Side-chain swaps in a minibinder for a DUF2442 protein

The target is a DUF2442 domain-containing protein from Phycisphaerae, possibly a single domain of it: MKSSKRGQNTSDLEVTNISQHGFWLWLNGTEYFLPFARFPWFKDATIAEITDVELLHGHHLHWPRLDVDLSAEMLQDPTKYPLVSK

The starting minibinder has 88 residues: DRLIELFKELRDLLEGIDEDFYKILERMIRVVESGKEINPANAQSFIFIMNEMKKSMDSPEFKEIMKKAKKEYIKYVAALGIEVVDDN

The predicted pose of the binder on its target:
Amino acid sequence: MKSSKRGQNTSDLEVTNISQHGFWLWLNGTEYFLPFARFPWFKDATIAEITDVELLHGHHLHWPRLDVDLSAEMLQDPTKYPLVSK
Amino acid sequence: DRLIELFKELRDLLEGIDEDFYKILERMIRVVESGKEINPANAQSFIFIMNEMKKSMDSPEFKEIMKKAKKEYIKYVAALGIEVVDDN
């Protein structure tokens, strides 16, 4: 199976696949899997809401319809950061 | 209210200089002004981007205001029960 390349060399962002368990995100030349178990704010979101995402300053992700903010560093090492309030 | 004032000062310093940072600061202001619940991922993400702004802006004035703003923000989210990691 051949992966589709977007043909971009700059920092870029695209939701590439959505499943019942999470979704895939192309970010800065790498594809990340965001499981709903670790990112629960997406669990009940629509395809339109999940794919409506922007990348600001190469590192900051914002989902305007969901009011979710993530950074690239959190995707690279998600176990390092608290994702739930106490 | 002091947090919002500091964020607005930073936003104004970014106008015409860095549109992405400007847009992020405007969003941070709206989030705090709304009084809405902040999820921990958002709180942590804002810490990362504030540190990036401070490193990227070569202005002692900007860096000083950002230092104060970050301190106030950490206190603000801590009052909401959210702990963030700040290695800077």

At the site, binder helix 2 lies against target L56, H57 and H62. Helix 3 crosses the target strand running from D67 to S71 and reaches W41, M74 and Y81, while the binder's tail passes target K80. All structures and binding outcomes here come from computer prediction, not from measurement.

Every swap is in the binder. Each design is made from and compared with the parent, the best design so far, which stays in place unless a replacement is named.

Problem: What does F21K do in helix 2?

Solution: Predicted affinity is lower. F21 rests against target H57, and with lysine the model cannot place the binder reliably. A flexible, charged chain is probably a poor substitute for a ring beside histidine.

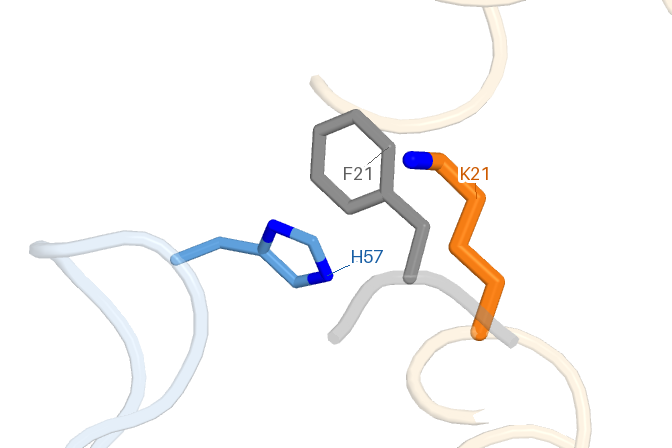
F21K beside target H57, with the old side chain gray, the new one orange and the target's residues blue. Each close-up shows one of several predicted models, with close polar atoms joined by dashes; the text follows the consensus of the predictions, so the two can differ.

Problem: How does R27H in helix 2 fare with I49L in helix 3?

Solution: The pair is expected to reduce affinity greatly, and no dependable complex emerges. R27 hydrogen-bonds to target H62 and forms salt bridges with D67 and D69, while I49 touches target H60. Shorter, mostly neutral histidine seems ill suited to those acids, though either swap could be responsible.

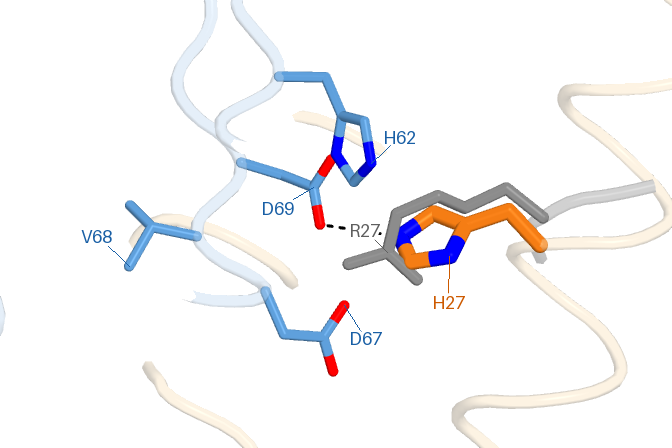
R27H with target H62, D67, V68 and D69.

Problem: What follows from D20S in helix 2, N42V in helix 3 and G81D in the tail?

Solution: Predicted affinity is far lower, and the binder's placement becomes uncertain. In the parent, D20 lies on target L56 and G81 grazes target K86. N42 hydrogen-bonds to target D69 and the backbone of D67 and D69. Valine's side chain cannot do this, making it a suspect among the three.

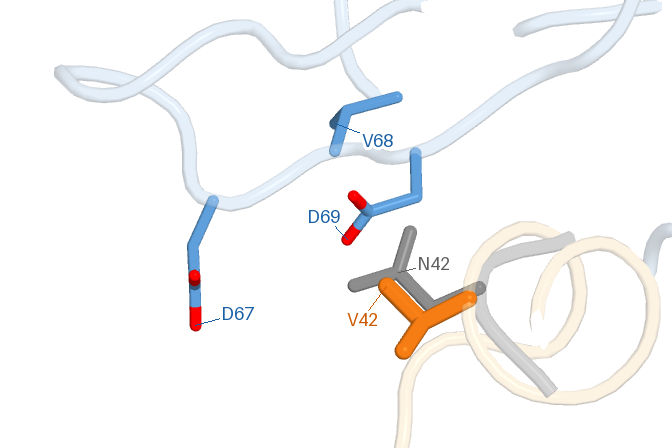
N42V with target D67, V68 and D69.

Problem: What about G81W alone?

Solution: Predicted affinity is about the same. Glycine brushes target K86, and tryptophan only brushes target S85, apparently finding no pocket. Elsewhere, binder R27 and S45 lose hydrogen bonds without evident cost.

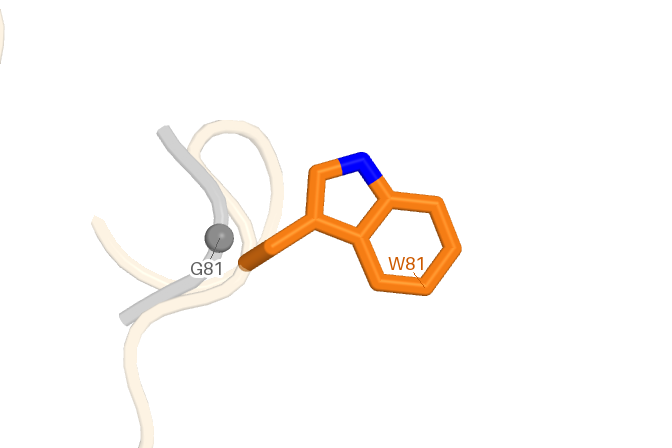
G81W, with no target residue close enough to draw.

Problem: What happens when D20L is combined with S45V in helix 3?

Solution: Predicted affinity is much lower, with no trustworthy pose. D20 contacts target L56, and S45 sits against target D69 and L70, hydrogen-bonding to the backbone from D69 to S71. Branched valine may crowd that strand, but its effect cannot be separated from the leucine's.

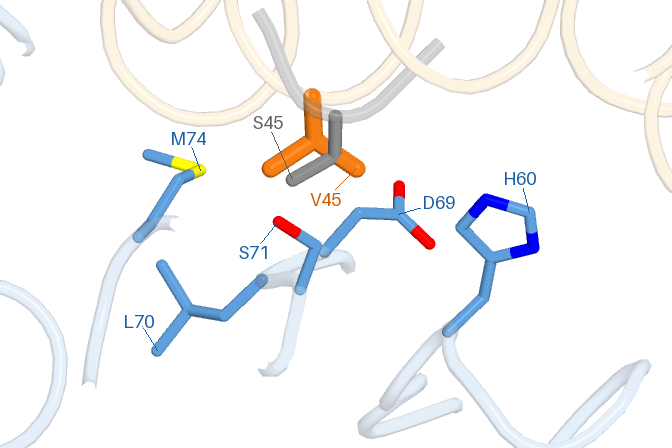
S45V with target H60, D69, L70, S71 and M74.

Problem: How do A41S and E52A, both in helix 3, affect the design?

Solution: They leave predicted affinity essentially unchanged. S41 keeps alanine's contact with target W41 and adds a hydrogen bond to the target D69 backbone. E52 has no steady partner, and A52 merely skims target H59. The added bond may only replace one to water.

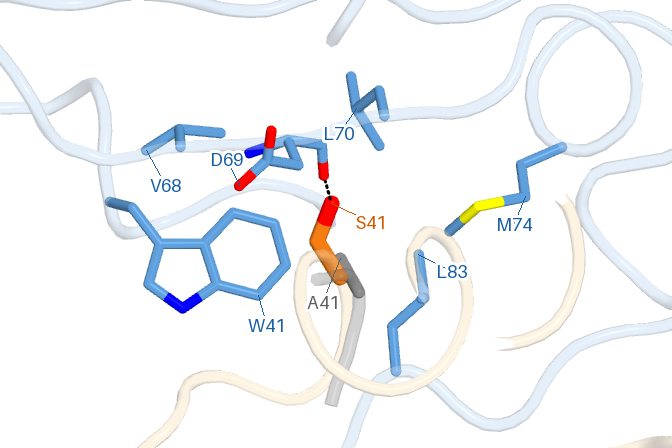
A41S with nearby target residues, including W41 and D69.

Problem: What comes of K36R in the loop before helix 3, with F48M in that helix?

Solution: Predicted affinity is lower, and the pose is unresolved. K36 makes no lasting target contact, whereas F48 covers target S71, E73, M74 and Y81. Flexible methionine might fill that patch less firmly, though the arginine is not ruled out.

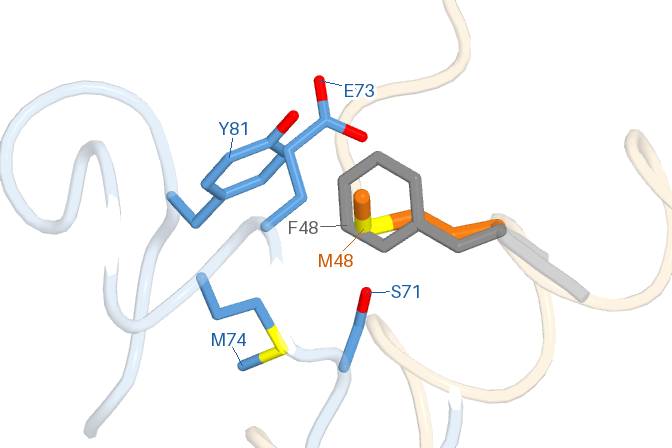
F48M with target S71, E73, M74 and Y81.

Problem: What is the result of F21Y with F48I?

Solution: They are expected to enhance affinity greatly, and this design becomes the parent. Y21 keeps a ring against target H57. I48 retains target S71, M74 and Y81 but leaves E73. Binder P40, Q44 and E52 gain contacts with target W41, L83 and H59 respectively, while S45 loses backbone hydrogen bonds to target L70 and S71. Compact isoleucine may let the helix settle differently, but neither swap can be credited alone.

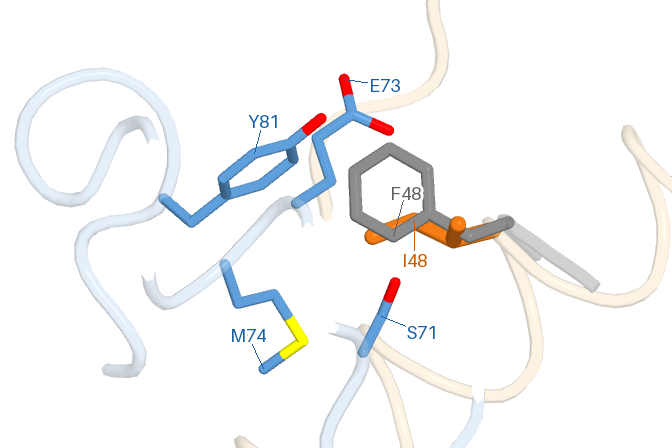
F48I with target S71, E73, M74 and Y81.

Problem: What does N42A do by itself?

Solution: Predicted affinity is lower. Alanine touches target W41 but gives up asparagine's packing on target V68 and D69 and its hydrogen bonds to the strand. A new salt bridge from binder R30 to target D67 does not compensate. As with the earlier valine, the missing amide is a likely cause.

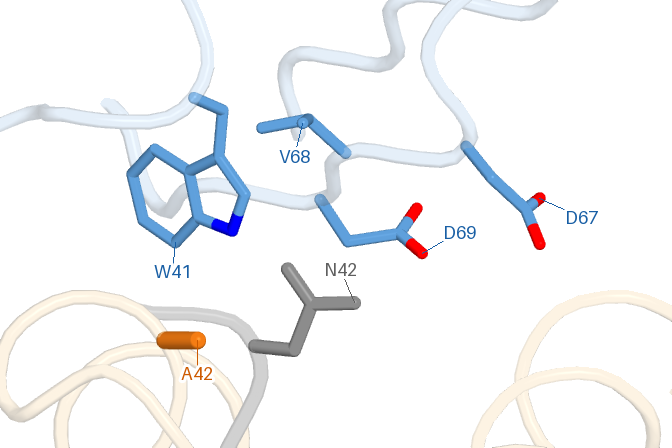
N42A with target W41, D67, V68 and D69.

Problem: And S45A by itself?

Solution: Predicted affinity is higher, making this the new parent. Alanine loses serine's hydrogen bond to the target D69 backbone yet still sits against D69 and L70, and binder P40 now reaches target S85. Alanine favors helices and has no hydroxyl to bury, which may outweigh the lost bond.

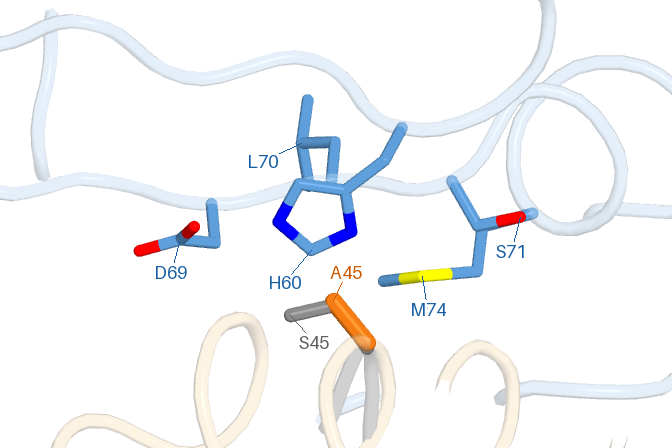
S45A with target H60, D69, L70, S71 and M74.

Problem: What is the effect of D18I, in the loop before helix 2?

Solution: This swap is expected to reduce affinity sharply, and the model finds no convincing pose. D18 hydrogen-bonds to target H57, which isoleucine's side chain cannot do. The aspartate probably anchors this edge of the interface and may also stabilize the start of its helix.

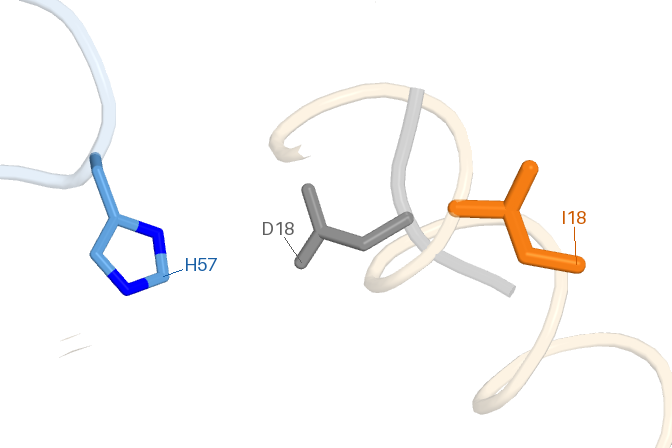
D18I beside target H57.

Problem: How do P40V, I49A and E52Y fare together in helix 3?

Solution: Predicted affinity is higher, and all three pass into the new parent. V40 keeps proline's contacts with target W41, L83 and V84 but not S85. A49 only skims target H59 and H60, where isoleucine leaned on H60. Y52 lies against target H59 and E73 and hydrogen-bonds to E73, a partner that would repel glutamate. Binder E83 also gains a backbone hydrogen bond with target V84. The tyrosine is a plausible contributor, though it is not tested alone.

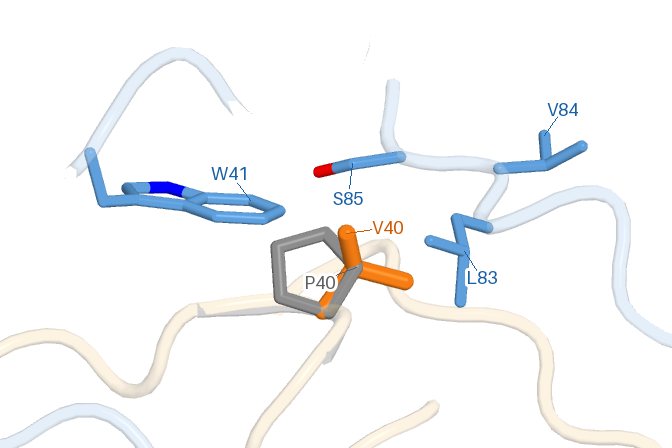
P40V with target W41, L83, V84 and S85.

Problem: What does D87L do near the end of the tail?

Solution: Predicted affinity holds about level. A salt bridge with target K80 gives way to packing against K80 and Y81, while binder V85 loses touch with K80. The two kinds of contact seem to be of similar value here.

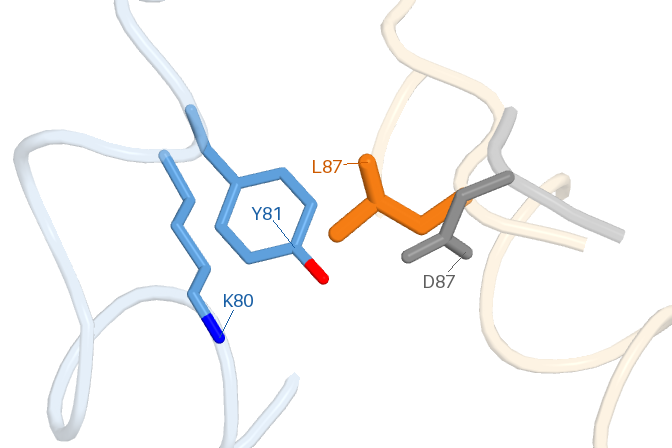
D87L with target K80 and Y81.

Problem: What happens with A45T and Y52E?

Solution: The pair is expected to reduce affinity. T45 adds contacts with target H60 and S71 and hydrogen bonds to the target D69 and S71 backbone. E52 still touches target H59, but replaces tyrosine's hydrogen bond to target E73 with a like charge nearby. Repulsion there or crowding at 45 could outweigh the added contacts.

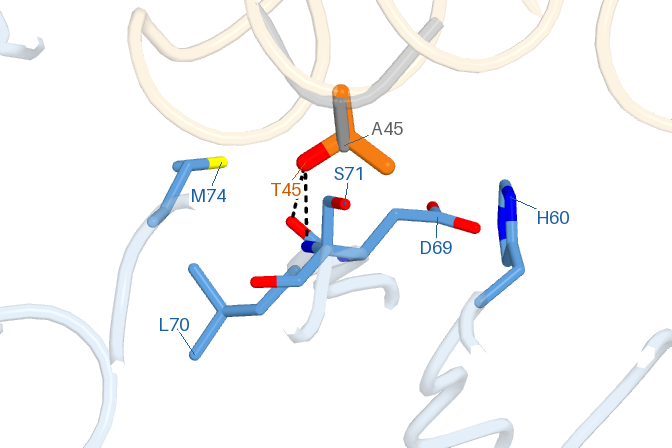
A45T with target H60, D69, L70, S71 and M74.

Problem: What do Y21I, R27Y and Y52L do together?

Solution: Predicted affinity is far lower. I21 still meets target H57. Y27 hydrogen-bonds to target E54 and lies on L56 and H62, but arginine's salt bridges to D67 and D69 are gone. L52 keeps target H59 and loses E73, and binder N42 loses its backbone bond to target D67. The missing polar contacts probably matter, although the blame cannot be divided.

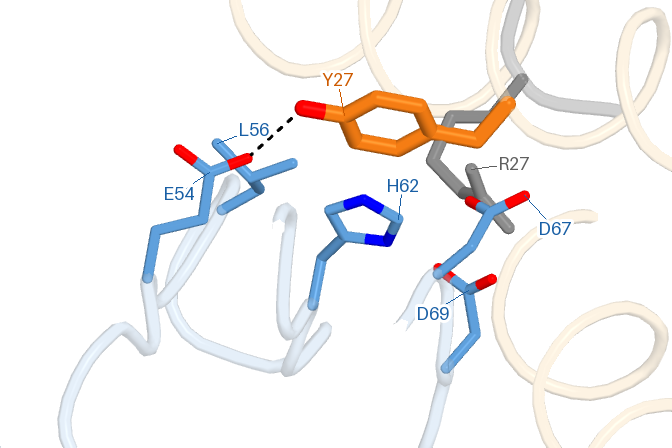
R27Y with target E54, L56, H62, D67 and D69.

Problem: What about K23H and R27E in helix 2, with A49P in helix 3?

Solution: Predicted affinity is much lower, and no reliable arrangement appears. In the parent, K23 rests on target L56 and A49 skims target H59 and H60. E27 would bring a negative charge toward target D67 and D69, and proline could kink helix 3. Either might suffice.

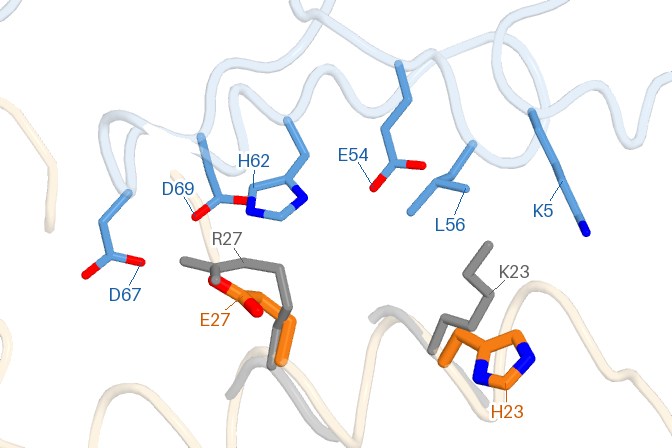
R27E and K23H laid onto the parent's pose, with target residues including L56, H62, D67 and D69.

Problem: How does A45P fare with G81A?

Solution: Predicted affinity is lower. P45 keeps target D69 and L70 and adds M74, but binder V40 and Q44 slip off target L83. A81 loses glycine's backbone hydrogen bond with target K86. A distorted helix, a displaced tail or both could explain the result.

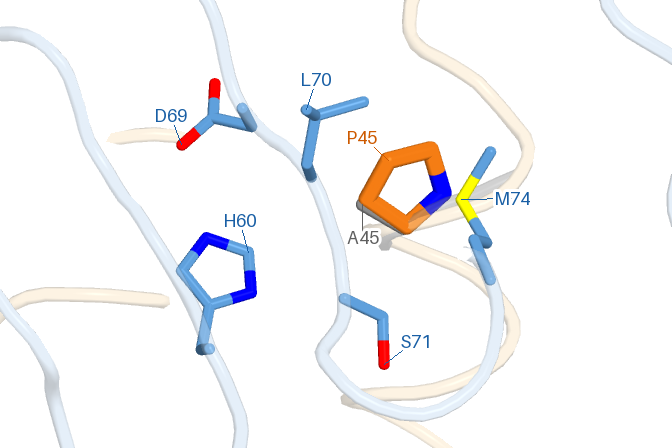
A45P with target H60, D69, L70, S71 and M74.

Problem: What follows from K23M, A45G and D87N?

Solution: These swaps are expected to reduce affinity substantially. M23 hardly reaches target L56, where lysine rested. G45 loses alanine's packing on target D69 and L70, only grazing H60, S71 and M74. N87 touches target K80 without a salt bridge. Since D87L drops that bridge harmlessly, suspicion leans toward the other two swaps, and glycine may also loosen the helix.

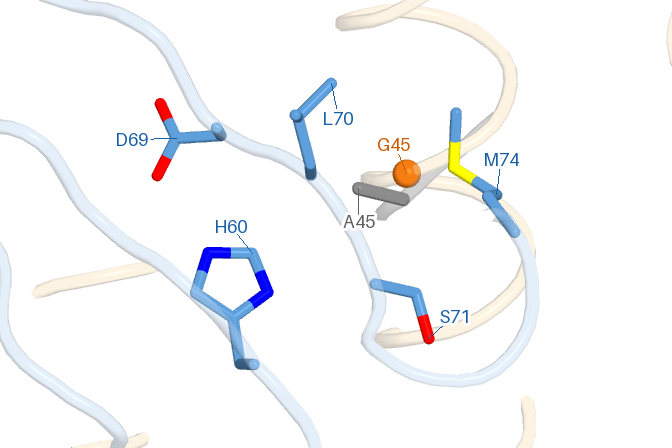
A45G with target H60, D69, L70, S71 and M74.

The best design carries F21Y, P40V, S45A, F48I, I49A and E52Y. Its modelled interface is confident, and its predicted affinity is far higher than the starting design's: DRLIELFKELRDLLEGIDEDYYKILERMIRVVESGKEINVANAQAFIIAMNYMKKSMDSPEFKEIMKKAKKEYIKYVAALGIEVVDDN

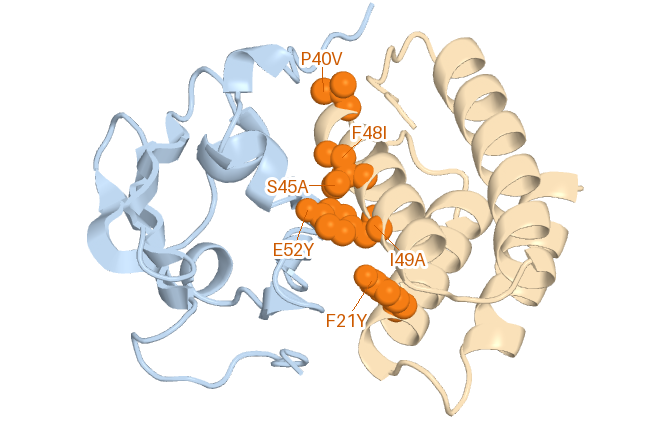
The final complex, with the target pale blue, the binder pale orange and side chains that differ from the start as orange spheres.

The predictions favor a binder with polar anchors around a compact packing surface. Single swaps support aspartate at 18 for target H57, asparagine at 42 for the D67 to D69 strand, and small, helix-friendly alanine at 45 against D69 and L70. At 21, beside target H57, a ring is preferred to lysine.

Combined swaps, which are less conclusive, favor arginine at 27 for target D67 and D69, isoleucine at 48 for M74 and Y81, and tyrosine at 52 for H59 and E73. Valine at 40 and alanine at 49 fit alongside these, and tail positions 81 and 87 tolerate some change. The predictions argue against nonpolar replacements at 18 and 42 and, more tentatively, against acids facing target D67, D69 or E73, proline within helix 3, and glycine or branched side chains at 45.